Student: The target is a DUF5329 domain-containing protein from Gammaproteobacteria: MKTALVAWLVAFSVNAFASVHAEIDHLLYYVASTDCQYERNGSLHNGAEAVKHIQRKYDYYRDDIQSAEDFIAYSASKSALSGRYYWIHCDGQAPQKSQDWLSAELIRFRMAS

The starting binder is a nanobody: QVQLVESGGGVVQPGRSLRLSCAASGFTSLIYEDGWYRQAPGKQRELVAYISGTRGTTRYADSVKGRFTISRDNSKNTMYLQMNSLKPEDTAVYYCARRDIDQNNDSYWGQGTQVTVSS

In silico complex, binder last:
Amino acid sequence: MKTALVAWLVAFSVNAFASVHAEIDHLLYYVASTDCQYERNGSLHNGAEAVKHIQRKYDYYRDDIQSAEDFIAYSASKSALSGRYYWIHCDGQAPQKSQDWLSAELIRFRMAS
Amino acid sequence: QVQLVESGGGVVQPGRSLRLSCAASGFTSLIYEDGWYRQAPGKQRELVAYISGTRGTTRYADSVKGRFTISRDNSKNTMYLQMNSLKPEDTAVYYCARRDIDQNNDSYWGQGTQVTVSS
Repeated sequence: MKTALVAWLVAFSVNAFASVHAEIDHLLYYVASTDCQYERNGSLHNGAEAVKHIQRKYDYYRDDIQSAEDFIAYSASKSALSGRYYWIHCDGQAPQKSQDWLSAELIRFRMAS
Repeated sequence: QVQLVESGGGVVQPGRSLRLSCAASGFTSLIYEDGWYRQAPGKQRELVAYISGTRGTTRYADSVKGRFTISRDNSKNTMYLQMNSLKPEDTAVYYCARRDIDQNNDSYWGQGTQVTVSS
């Protein structure tokens, strides 16, 4: 009884962790591969530059991130010092906050999975 | 202007200890990745130790594990490298480095301090 419950909980924990890791990897790829311009503190960056910065913030906050939503909030939403939101600028579209852009892609990824 | 200034280097006998300090000034961001690197003559610069994260997670080069300890005192804007059981192969110029991971991802380096371990 107790042994079967413990084994069941361990299996669920492993599966949940693997799913979160896959979601975050997808979002990093999504940033890295974009043709849009990423705005941070008034400066524009390409996808390769943006993903390097987001990766460093992810590594810094790693112990505080338990979900893809946490990843977006801590790593890819706004400056810790200034509070300024990051923005994404895609040709033919109005600028949008990085957090909204990534949250929409997270939803798409989850629906396709 | 941002600045990192190392101190505490010198000439010591094998088996002795040194404590390096790195005073930071002019930095205006909130989140940093900090570390010590070293470069021996004719060799590439290598990571010795770093400290990062909200919980101060540390990592060390295998050659210094158990002998060296990185720490920082945020109230003094200073990081330290305690170097125990020094060996001749620890002889190098030691650099402190800081990365601003919030604003610009720039790396900043001190000028270096010489550590010489010799009889």

How does it sit on the target?

Tutor: Numbering sequentially along each chain, binder I31 in CDR1 and T54 in CDR2 lie against the target's helical Y60 and Y61, with binder R55 beside target D63. CDR3 reaches from the target's helical H53, R56 and K57 to its S79–L81 loop. All structures and binding effects here come from computation, and only experiments could confirm them.

Student: What does L30→S do in CDR1?

Tutor: The modelled interaction stays about the same. Leucine rests on target L81, whereas serine only grazes A80, suggesting that this packing is dispensable. The start remains our working design, the best so far, on which each step builds.

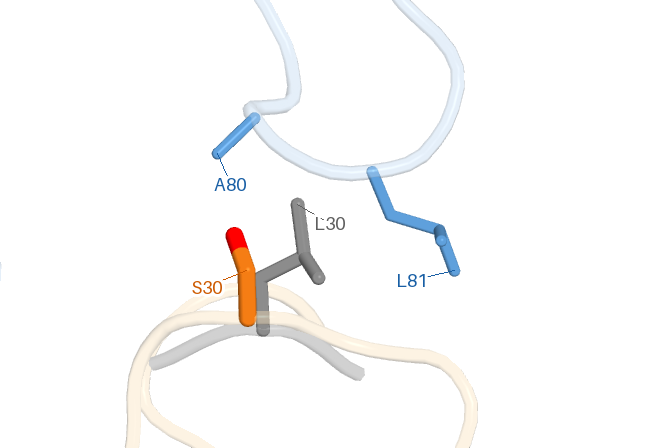
L30→S is shown near target A80 and L81, with the old side chain gray, the new one orange and target residues blue. The close-ups each come from a single predicted structure, whose polar contacts are dashed; the description keeps to bonds found in a majority of the models.

Student: And T54→D in CDR2?

Tutor: It is expected to hurt. Threonine contacts target Y60 and Y61 and hydrogen-bonds to D64. The variant cannot be placed reliably, but aspartate might repel that acidic partner.

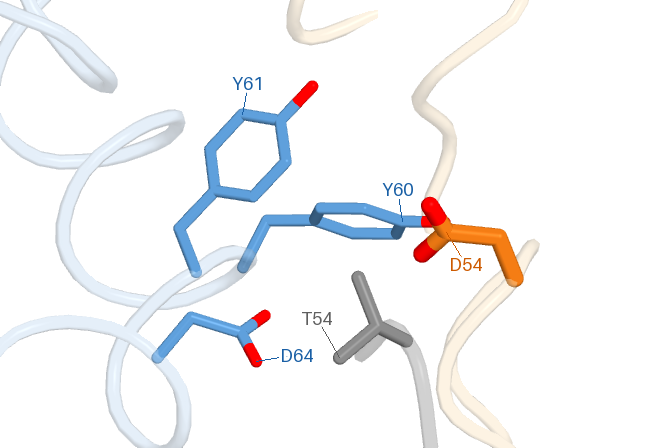
T54→D is overlaid on the earlier pose beside target Y60, Y61 and D64.

Student: What about G53→K next door?

Tutor: That is expected to be a weaker binder. Glycine just brushes target Y60, and lysine may not fit there, though its pose is uncertain.

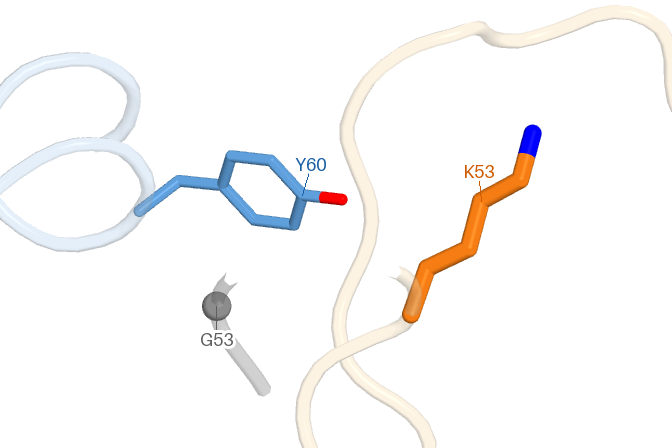
G53→K is overlaid on the earlier pose beside target Y60.

Student: How does R55→G fare?

Tutor: It is computed to be unfavorable. Glycine lacks the side chain that lies against target D63, a plausible cause, although no dependable pose emerges.

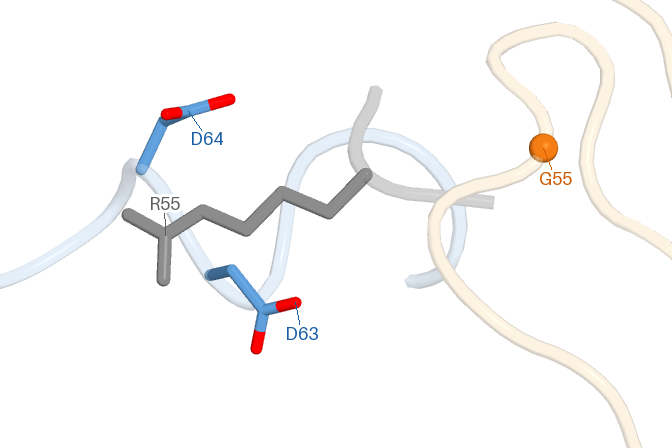
R55→G is overlaid on the earlier pose near target D63 and D64.

Student: What happens with L30→S/N105→Y?

Tutor: The modelled interaction gets stronger, and both substitutions enter the working design. In CDR3, asparagine contacts target H53 and R56, while tyrosine lies against R56. Binder S30 and T28 meet target L81, though two backbone hydrogen bonds to H53 disappear. Since L30→S alone is neutral, the tyrosine probably supplies the gain.

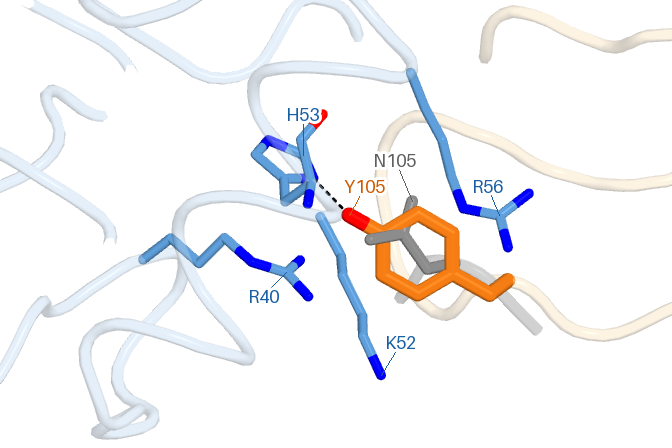
N105→Y appears with target R40, K52, H53 and R56.

Student: And T57→K in the binder's CDR2?

Tutor: It is predicted to stabilize the complex and is carried forward. Threonine scarcely reaches target D63, but the longer, positive lysine forms a salt bridge with it. Binder R55 also gains one to target D64, so charge pairing likely explains the benefit.

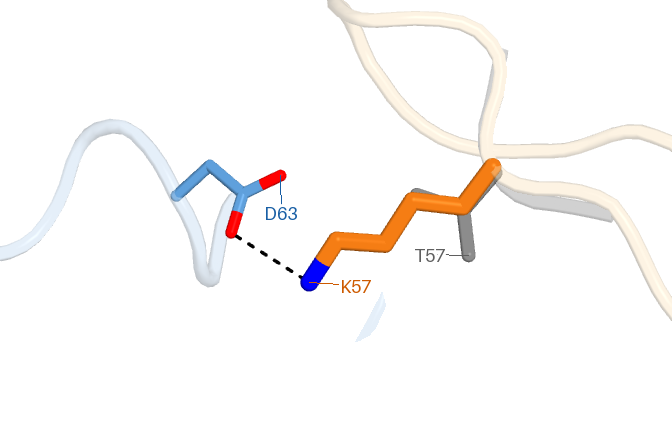
T57→K is drawn beside target D63.

Student: What about two glycines, R55→G/Y105→G?

Tutor: Together they are expected to hurt greatly. Position 55 gives up its contacts with target D63 and D64. Binder Y105, which in the working design hydrogen-bonds to target H53 and leans on R56, becomes a glycine that only skims R56. This step alone cannot apportion the loss.

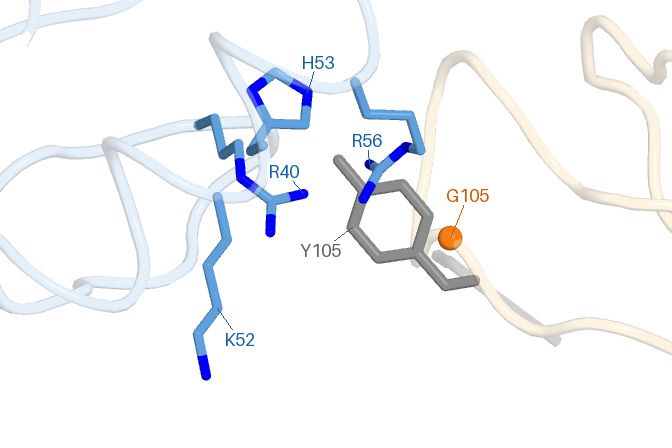
Y105→G is shown among target R40, K52, H53 and R56.

Student: What does T54→V do?

Tutor: The modelled interaction gets much weaker. Valine resembles threonine in shape but lacks the hydroxyl to bond with target D64. That suggests the hydrogen bond matters, though there is no trustworthy pose to check.

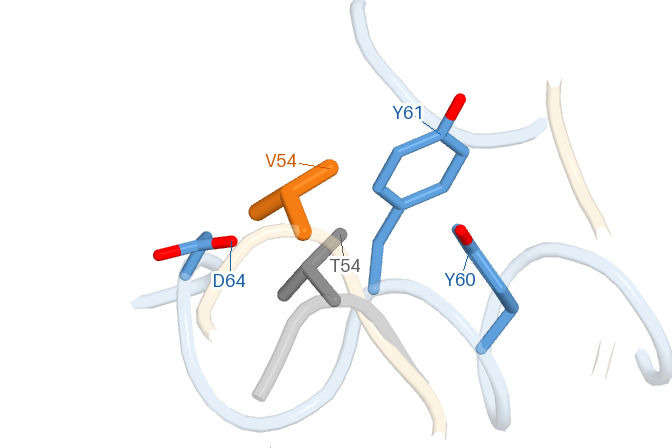
T54→V appears beside target Y60, Y61 and D64.

Student: And I101→F in CDR3?

Tutor: It is computed to be highly unfavorable. Isoleucine nestles against target K57 and Y60, where a rigid ring may be too bulky. The variant's placement is unresolved.

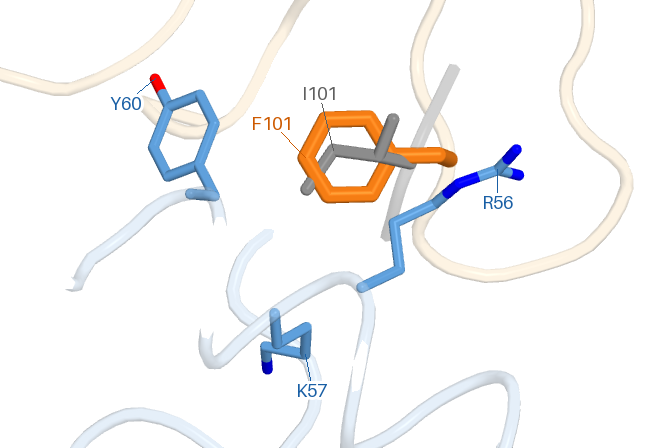
I101→F is drawn with target R56, K57 and Y60.

Student: How about G53→L?

Tutor: This is expected to be a far weaker binder. Glycine's light touch on target Y60 gives way to no consistent contact, and binder I31 and T54 both come off target Y61. The added bulk appears to shift the nanobody.

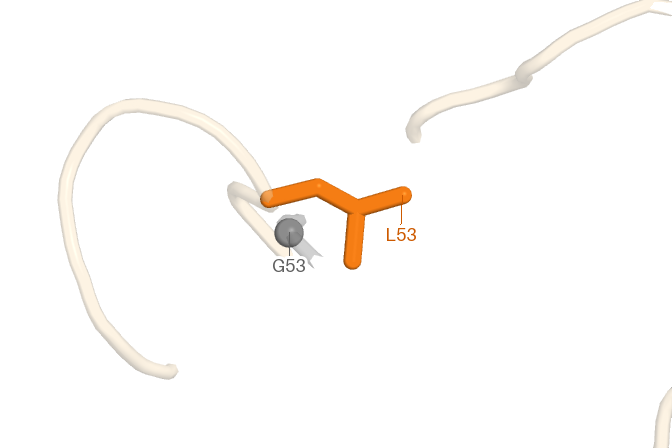
G53→L is shown with the old binder overlaid on the new pose and no target residue close enough to draw.

Student: What comes of S52→M?

Tutor: It is computed to be about neutral and is not kept. Serine hardly meets target Y60, whereas methionine lies against D59 and Y60. However, the salt bridge from binder K57 to target D63 is among the contacts lost, perhaps cancelling the gain.

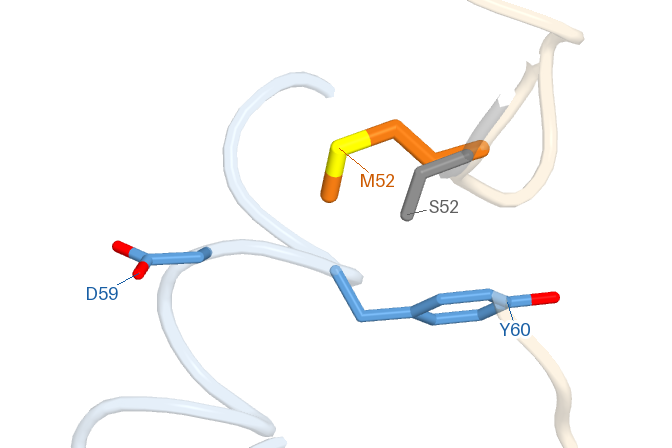
S52→M appears next to target D59 and Y60.

Student: And S29→R in CDR1?

Tutor: It is predicted to destabilize the complex. Either residue only grazes target L81. Nearby packing shifts, with binder I31 leaving target Y61 and A80 for L81, but the contacts offer no clear cause.

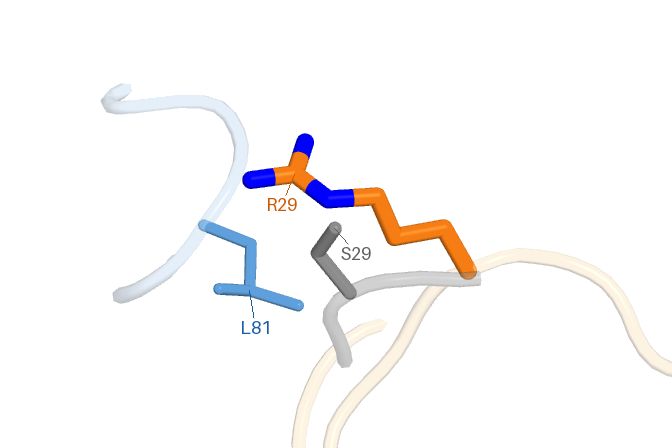
S29→R is drawn near target L81.

Student: What about D102→N in CDR3?

Tutor: It is expected to hurt badly. Aspartate forms a salt bridge with target K57 and hydrogen-bonds to S79 and the backbone of A80 and L81. Asparagine yields no reliable pose. Being similar in size but neutral, it points to the charge as important.

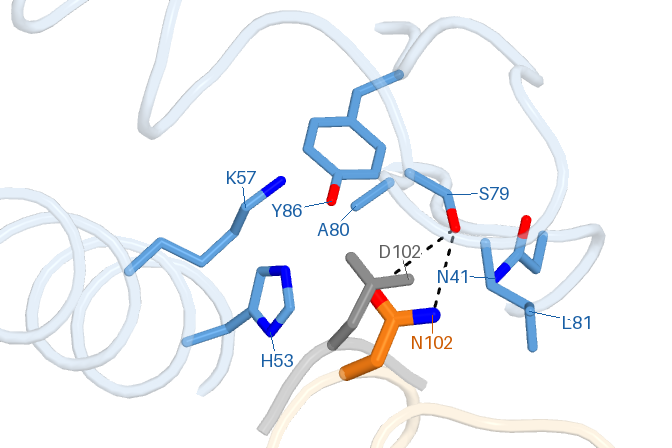
D102→N is shown with nearby target residues, including K57, S79, A80 and L81.

Student: And D102→F?

Tutor: The modelled interaction again gets far weaker. The geometry is uncertain, but a phenyl ring can supply neither the salt bridge to target K57 nor the side-chain hydrogen bonds to the target loop.

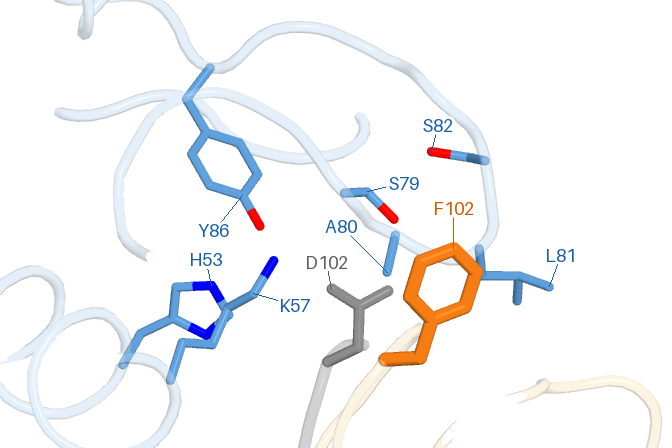
D102→F is overlaid on the earlier pose near target K57, S79, A80 and L81.

Student: How does G53→Y fare?

Tutor: It is predicted to destabilize the complex severely, and no convincing pose emerges. With lysine and leucine also unfavorable, the spot beside target Y60 seems to lack room for a large side chain, or CDR2 may need glycine's backbone flexibility.

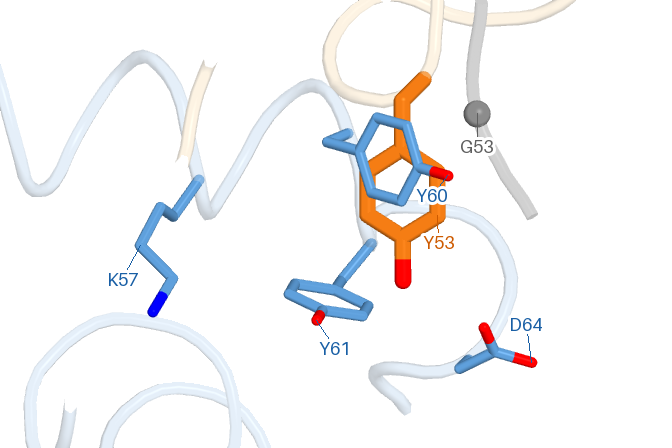
G53→Y is overlaid on the earlier pose with target K57, Y60, Y61 and D64.

Student: What does T54→R do?

Tutor: It is computed to be strongly unfavorable. Yet arginine still contacts target Y60 and Y61, adds a backbone hydrogen bond to Y60, and trades the hydrogen bond to D64 for a salt bridge. Binder R55 loses its bond to the backbone of target D63, but the contacts do not explain so large a drop.

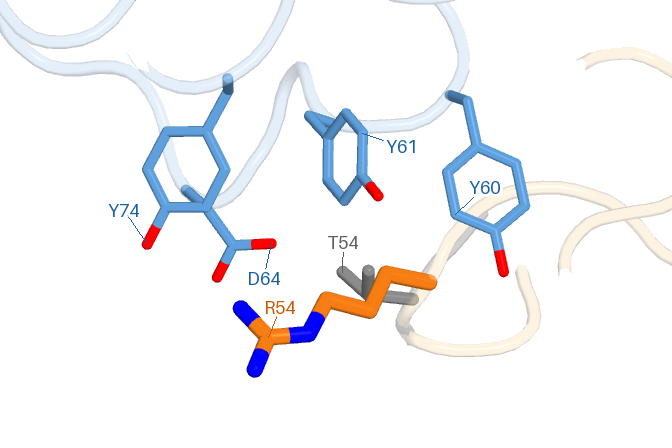
T54→R appears with target Y60, Y61, D64 and Y74.

Student: What about Y105→G by itself?

Tutor: That is expected to be a stronger binder, and it becomes the working design. Tyrosine's contacts with target H53 and R56 dwindle to a light touch on R56. In exchange, binder I101 gains packing and a backbone hydrogen bond to target R56, and the backbone of binder D102 bonds to target H53 again. Glycine may let CDR3 settle closer. This also implicates R55→G in the earlier double-glycine loss.

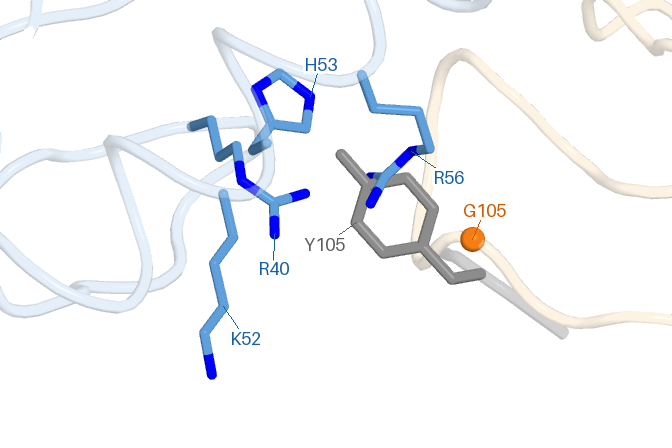
Y105→G is drawn with target R40, K52, H53 and R56.

Student: And I101→F on this background?

Tutor: It is still expected to hurt greatly. Isoleucine now fits against target R56, K57 and Y60, while the variant again cannot be placed confidently. Removing the tyrosine apparently makes no room for this ring.

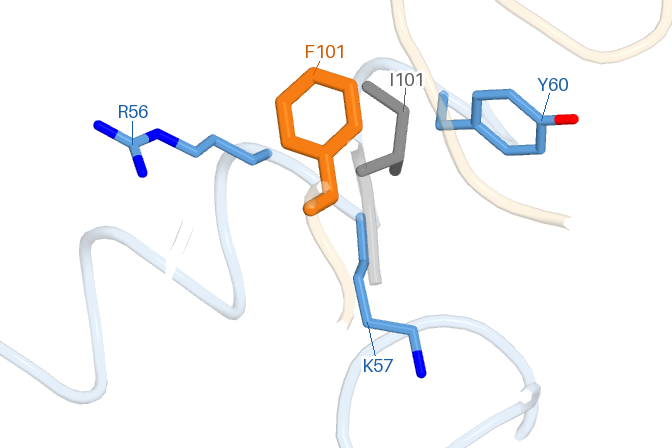
I101→F appears beside target R56, K57 and Y60.

Student: What happens with R55→G/K57→R in the binder?

Tutor: The modelled interaction gets much weaker. The new arginine keeps the salt bridge to target D63 and bonds to the backbone of D59, but glycine loses the bridge to D64 and scarcely reaches D63. Earlier steps make R55→G the likelier cause, though K57→R is never seen alone.

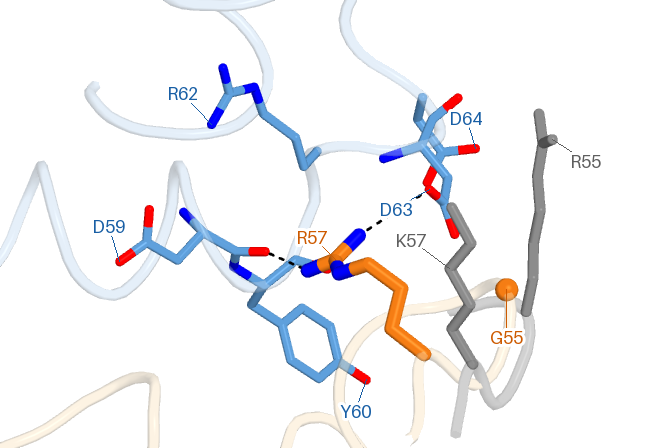
R55→G/K57→R is shown with target D59, Y60, R62, D63 and D64.

Student: Which design ranks highest overall?

Tutor: The one carrying L30→S/T57→K/N105→G relative to the start. It is expected to be a much stronger binder, with moderate confidence in its predicted interface. Its sequence is: QVQLVESGGGVVQPGRSLRLSCAASGFTSSIYEDGWYRQAPGKQRELVAYISGTRGKTRYADSVKGRFTISRDNSKNTMYLQMNSLKPEDTAVYYCARRDIDQNGDSYWGQGTQVTVSS

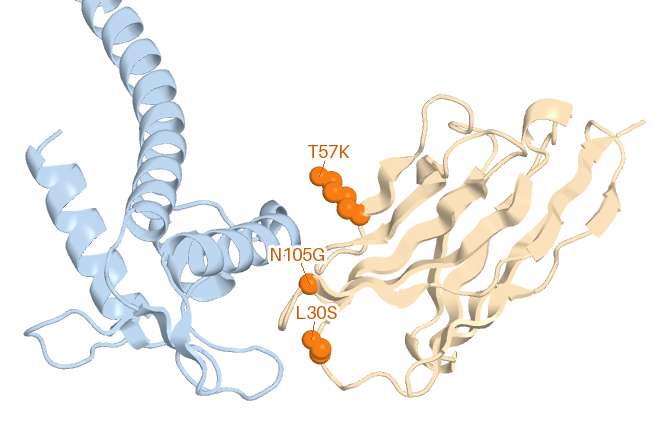
The whole complex shows the target in pale blue, the binder in pale orange and the side chains that differ from the start as orange spheres.

Student: So what does this target want from a binder?

Tutor: In CDR3, the predictions favor aspartate at 102, joining target K57 to the S79–L81 loop, isoleucine at 101 against the helix, and glycine at 105. Binder Q103 also bonds to target R40, R56 and N41, and binder I31 covers target Y60 and Y61, though neither is varied.

In CDR2, they favor glycine at 53, threonine at 54 for compact packing plus a hydrogen bond, and positive side chains at 55 and 57 facing target D63 and D64. They disfavor bulk at binder position 53, phenylalanine at 101, replacing T54, and removing the charged side chain at 55 or 102.